The target is Restriction system protein Mrr-like N-terminal domain-containing protein, from Rhodocyclales.

Target sequence: MHPIFDADALLLLALVPASKRRPATLEEIVIALASVRPELPGAARLRDAFARLSAHGLLLAQDGGYTLSTGAQALLAKVPKKGDAGERVFSLKQALTDFDSPADQPKIELSAAEVGEAVKVWQASLPPPTKSEKFTARTGIKKGPAAARSGSFKPPRKRDFE

Starting binder: LNYFFRYYYPYVRRLDPEEFLDLMTNAMFQFLRYIRRSRPSRRRARREARRFFREAREVFRQYRRRNGVSAAIERRFRRNIAYAKRALERLL

Every structure and binding outcome described here is a computed prediction, with no measurement behind it.

## Mutant 1: N80W

N80W, in helix 4 of the binder, is predicted to be harmful. Asparagine rests against target F90, and tryptophan keeps that contact while also reaching target D6. The large ring may be more than this site comfortably holds. The starting design remains the incumbent.

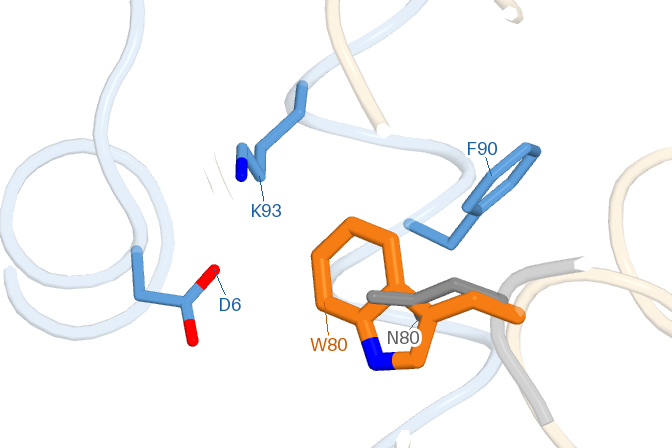
N80W beside target D6, F90 and K93, with the old side chain gray, the new one orange and target residues blue. Dashes in these pictures mark polar contacts in a single prediction; the text follows the consensus of the predictions, so the two can differ.

## Mutant 2: N80A

With N80A, predicted binding is essentially unchanged. Alanine only grazes target F90, suggesting that the asparagine contributes little and that this position tolerates shrinking better than added bulk. The incumbent stays.

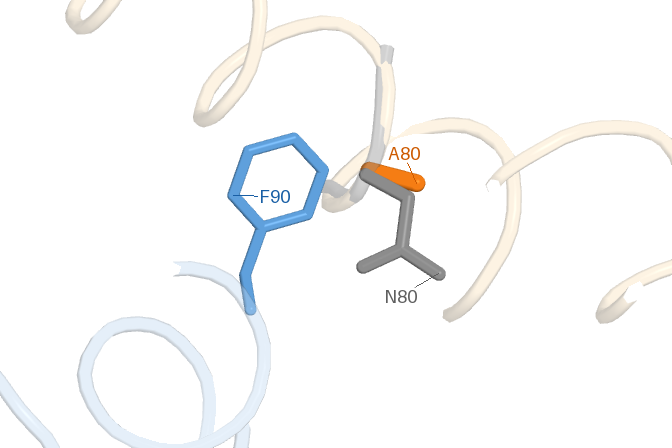
N80A beside target F90.

## Mutant 3: F29D and Q30R

Combining F29D and Q30R in helix 2 makes predicted binding far weaker. In the incumbent, F29 lies against target F90, K93, Q94 and T97, while Q30 has no consistent partner. The mutant cannot be placed reliably on the target and is dropped. Trading an aromatic ring for a short, charged group is the likelier cause, though neither substitution is tested alone.

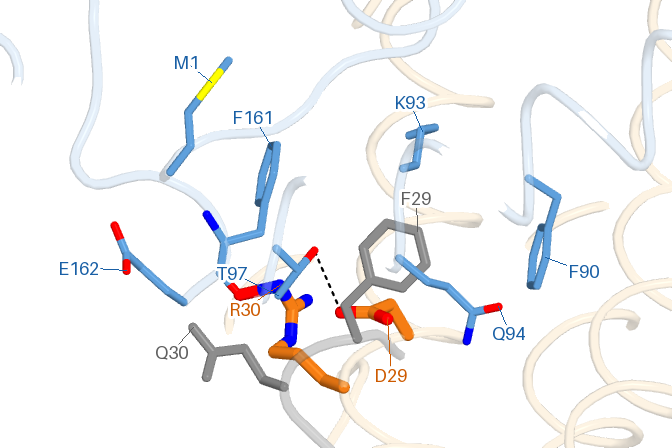
F29D and Q30R with target M1, F90, K93, Q94, T97, F161 and E162.

## Mutant 4: D22Q

D22Q, in helix 2, is predicted to be harmless but brings no gain. Aspartate forms a salt bridge with target K93 and a hydrogen bond to the backbone of target D6, whose negative charge is also close. Glutamine hydrogen-bonds to K93 and the target I4 backbone, and both side chains touch target F5. Relief from repulsion may offset the lost salt bridge. D22 is retained.

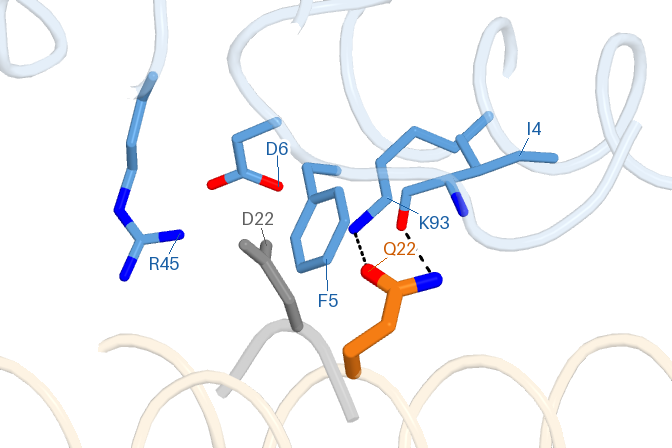
D22Q with target I4, F5, D6, R45 and K93.

## Mutant 5: E18F and R86Q

Predicted binding is much weaker with E18F and R86Q, and neither is kept. In helix 2, phenylalanine replaces a glutamate near the like-charged target D6 and meets R159, F161 and E162 at the target's C-terminus. In helix 4, glutamine gives up the arginine's salt bridge to target E87. Binder R33 also loses its hydrogen bond to the target T97 backbone. Either substitution could be responsible.

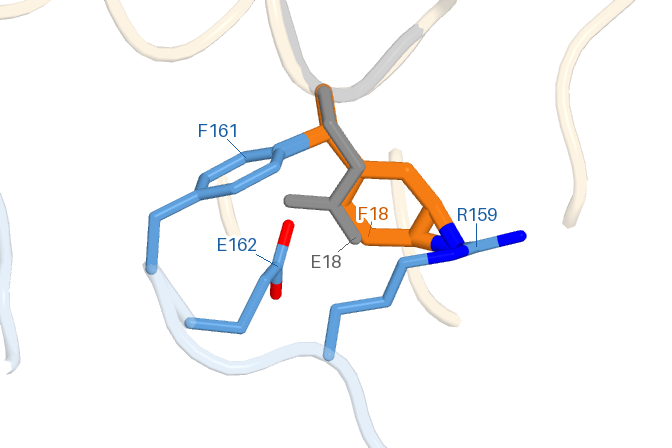
E18F with target R159, F161 and E162, the old binder superimposed on the new pose.

## Mutant 6: E18V

E18V is predicted to be neutral. Valine removes the negative charge near target D6 and makes no lasting contact. Elsewhere, binder R90 gains a salt bridge to target E87, and binder R33 again loses its backbone hydrogen bond. The glutamate appears dispensable, so its loss alone is unlikely to explain the previous result. The incumbent stands.

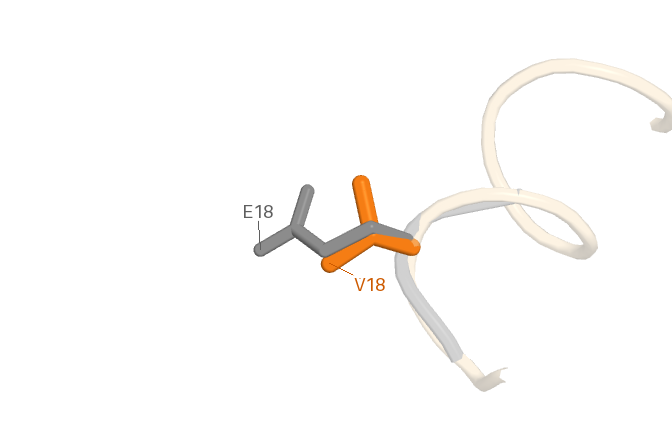
E18V, with the old binder superimposed on the new pose and no target residue near enough to draw.

## Mutant 7: A27I

A27I, in helix 2, is predicted to be helpful, and this mutant becomes the incumbent. Neither alanine nor isoleucine touches the target consistently, and binder R33 loses its hydrogen bond to the target T97 backbone. The contacts do not explain the gain. Better packing within the binder is one possibility.

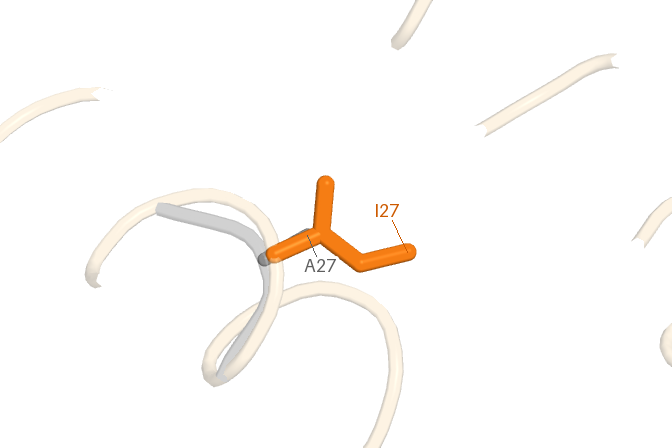
A27I, with no target residue near enough to draw.

## Mutant 8: D16T and Y83R

D16T with Y83R is predicted to be very harmful, and the pair is discarded. Threonine, in a binder loop, forfeits the salt bridge to target R45. In helix 4, Y83 hydrogen-bonds to target D84 and the target E87 backbone while covering target G86 and F90. Arginine stays on this patch and forms salt bridges with D84 and E87.

The binder shifts, however. Its N26 meets target P3, but its E18 leaves target R45 and its A84 leaves target F90. The new charge pairs apparently do not compensate, although the two substitutions cannot be judged separately.

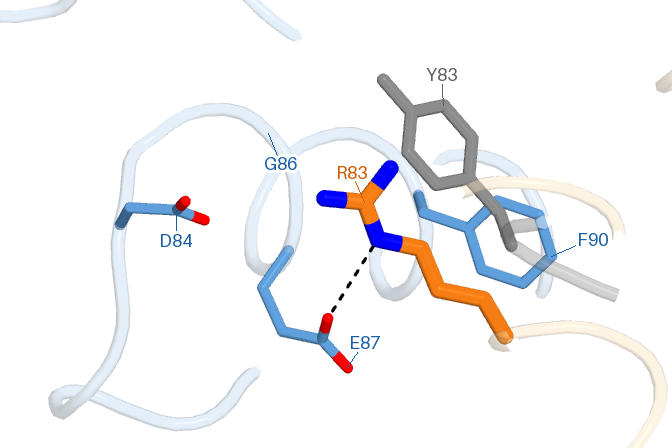
Y83R with target D84, G86, E87 and F90.

## Mutant 9: E18Y and Y83Q

E18Y and Y83Q together leave predicted binding far weaker, so the incumbent holds. E18 had lain against target R45, and Y83 across target D84, G86, E87 and F90, but the mutant has no dependable binding position. An aromatic ring may be unwelcome at binder position 18, or glutamine too polar at 83. The pair does not distinguish these explanations.

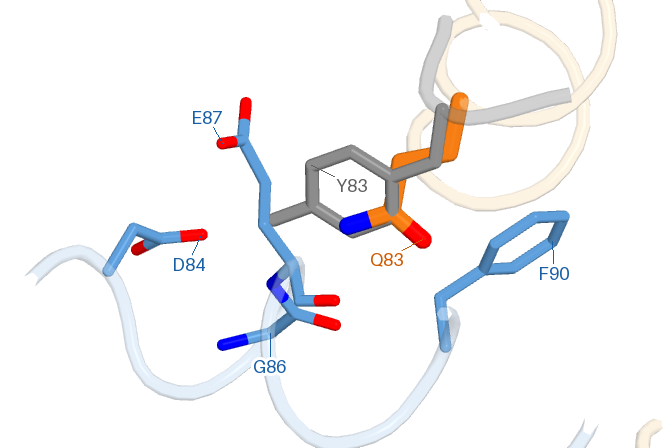
Y83Q with target D84, G86, E87 and F90.

## Mutant 10: E19D

Predicted binding is stronger with E19D, in helix 2. Glutamate only brushes target R45, whereas aspartate forms a salt bridge with it, as binder D16 already does. The shorter side chain probably holds the same charge in a better position. The new incumbent carries A27I and E19D.

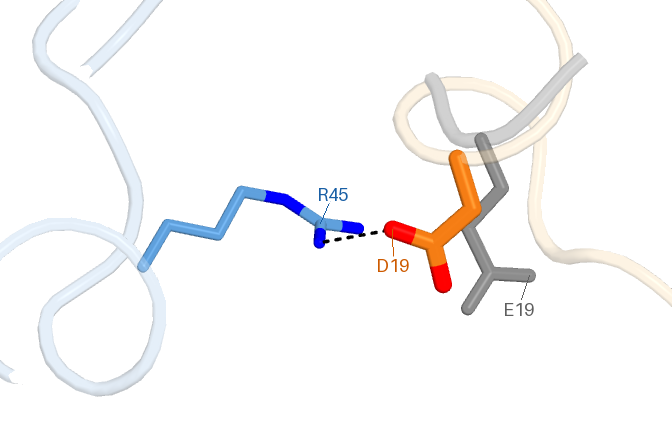
E19D beside target R45.

## Mutant 11: R36H

R36H, in helix 2, is predicted to make little difference. The salt bridge to target D98 disappears, histidine finds no regular partner, and the binder shifts. That charge pair seems to add little, and the incumbent is unchanged.

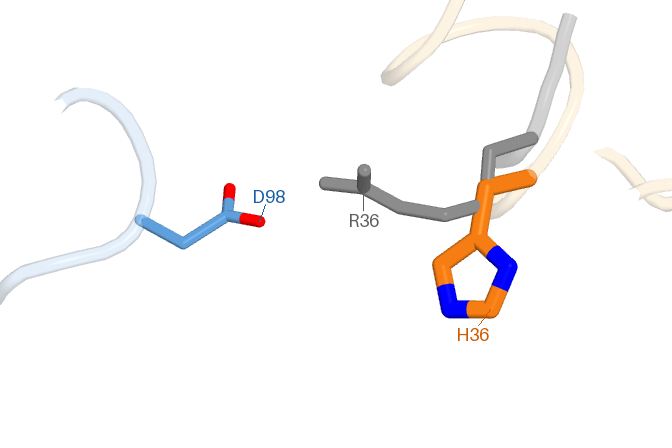
R36H beside target D98.

## Mutant 12: R36Y

R36Y is predicted to be harmless. Tyrosine also abandons target D98 without a replacement contact, and the binder again moves. This supports the inference that the salt bridge is optional, but with nothing gained, R36 stays.

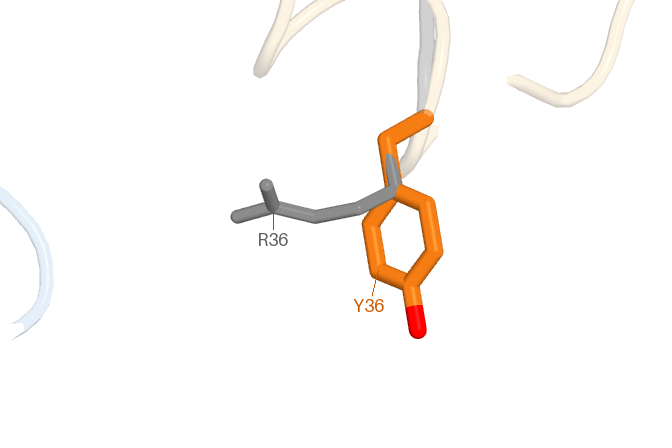
R36Y, with the old binder superimposed on the new pose and no target residue near enough to draw.

## Mutant 13: R79Q and Y83L

The helix 4 pair R79Q and Y83L is predicted to be helpful, and both enter the incumbent. R79 had no steady partner, whereas glutamine hydrogen-bonds to target D84 and rests against target G86, roles previously filled by Y83. Leucine keeps the contacts with target E87 and F90, and as the binder shifts, its N80 settles against F90. The two residues appear to divide the tyrosine's polar and nonpolar work, so neither can be credited alone.

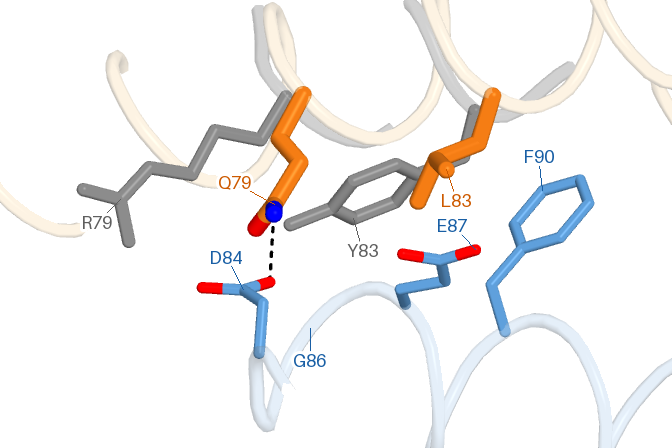
R79Q and Y83L with target D84, G86, E87 and F90.

## Mutant 14: L21H

Predicted binding stays about level with L21H, in helix 2. Leucine has no persistent target contact, and histidine only skims target D6. Binder R76 trades its salt bridge with D6 for one with target E39 and comes against target R37, while binder E18 no longer sits near D6. These changes may balance out, and L21H is not adopted.

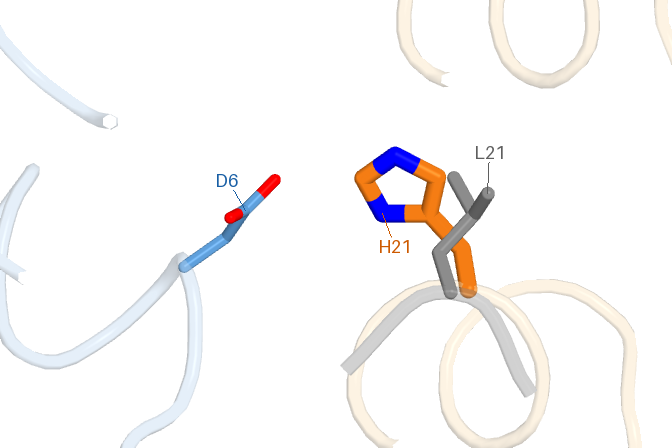
L21H beside target D6.

## Mutant 15: R33K and A87S

R33K with A87S is predicted to be neutral. In helix 2, lysine touches target H2 and T97 as lightly as arginine does, and also grazes target D98. In helix 4, serine turns a faint contact with target Q94 into a hydrogen bond, which may be worth little more than bonding to water. The incumbent remains.

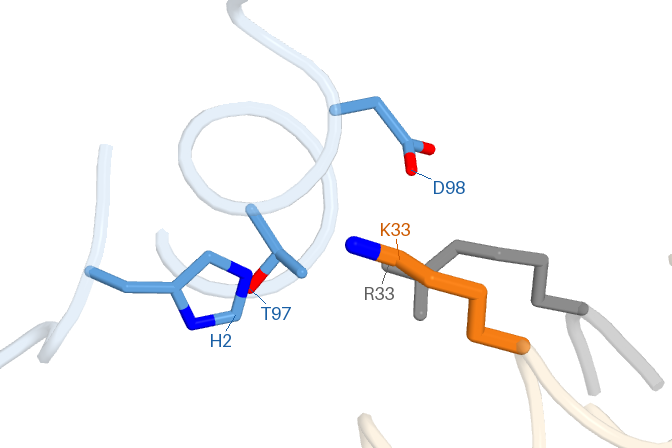
R33K with target H2, T97 and D98.

## Mutant 16: D22N and L83F

With D22N and L83F, predicted binding is weaker, and both are rejected. Asparagine behaves like the earlier glutamine, touching target F5 and hydrogen-bonding to target K93 and the target I4 backbone. Phenylalanine keeps target E87 and F90 and extends to target G86. The binder shifts, and its R33 gains a salt bridge to target D98, but its Q79 loses both D84 and G86. Since D22Q was neutral, displacement of Q79 by the ring is a plausible, though unisolated, cause.

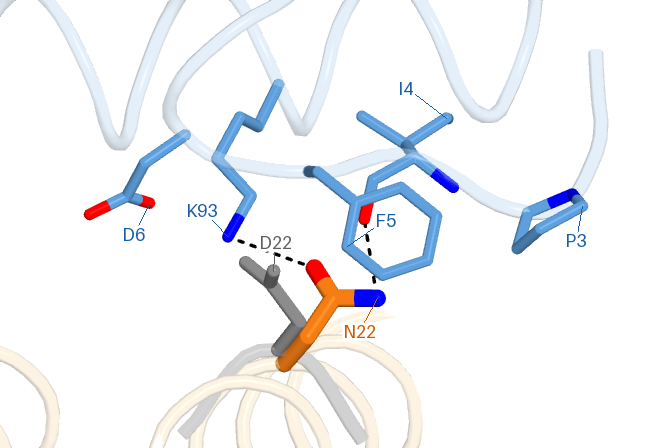
D22N with target P3, I4, F5, D6 and K93.

## Mutant 17: F29H and L83F

Pairing F29H with L83F is predicted to be harmful. Histidine preserves the contacts with target F90, K93 and Q94, adds target T97 and hydrogen-bonds to Q94. The binder shifts, bringing its L32 against F90 and Q94. Yet F83 again reaches target G86 while binder Q79 loses D84 and G86. The repetition points toward L83F, although the more polar ring at 29 may contribute. The incumbent is retained.

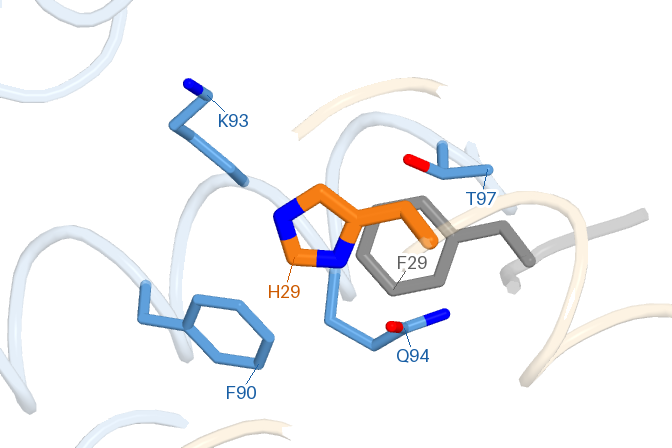
F29H with target F90, K93, Q94 and T97.

## Final design

The best design is mutant 13, carrying E19D, A27I, R79Q and Y83L. Its predicted binding is far stronger than that of the starting design, and its interface is modelled with confidence.

Final sequence: LNYFFRYYYPYVRRLDPEDFLDLMTNIMFQFLRYIRRSRPSRRRARREARRFFREAREVFRQYRRRNGVSAAIERRFRQNIALAKRALERLL

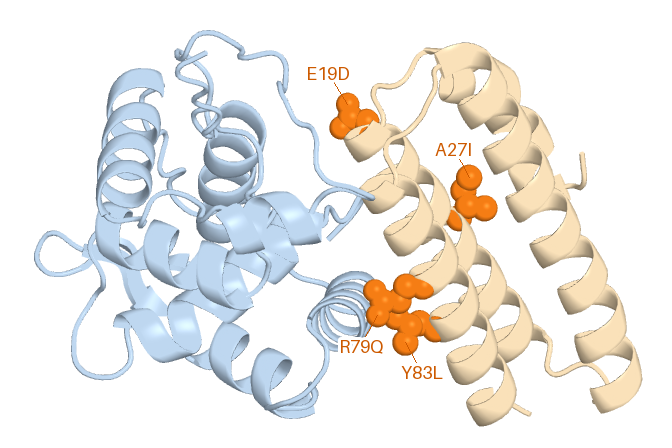
The final complex, with the target pale blue, the binder pale orange and side chains that differ from the start as orange spheres.

## What the target wants

The predictions favor a largely nonpolar surface around target F90, supplied by binder T25, F29, N80, L83 and A84. The best design keeps phenylalanine at 29 and pairs leucine at 83 with glutamine at 79, which hydrogen-bonds to target D84. Isoleucine at binder position 27 is favored despite making no steady contact.

Around this center, the predictions favor short acidic side chains at binder positions 16 and 19, facing target R45, with direct support for D19. Binder R86 pairs with target E87, though its value is not isolated. Position 22 accepts aspartate or glutamine beside target K93, and the salt bridge from position 36 appears expendable.

The predictions argue against tryptophan at binder position 80. On evidence from paired substitutions only, they also disfavor aspartate or histidine at 29, aromatic rings at 18, arginine or glutamine at 83, and phenylalanine at 83 alongside Q79.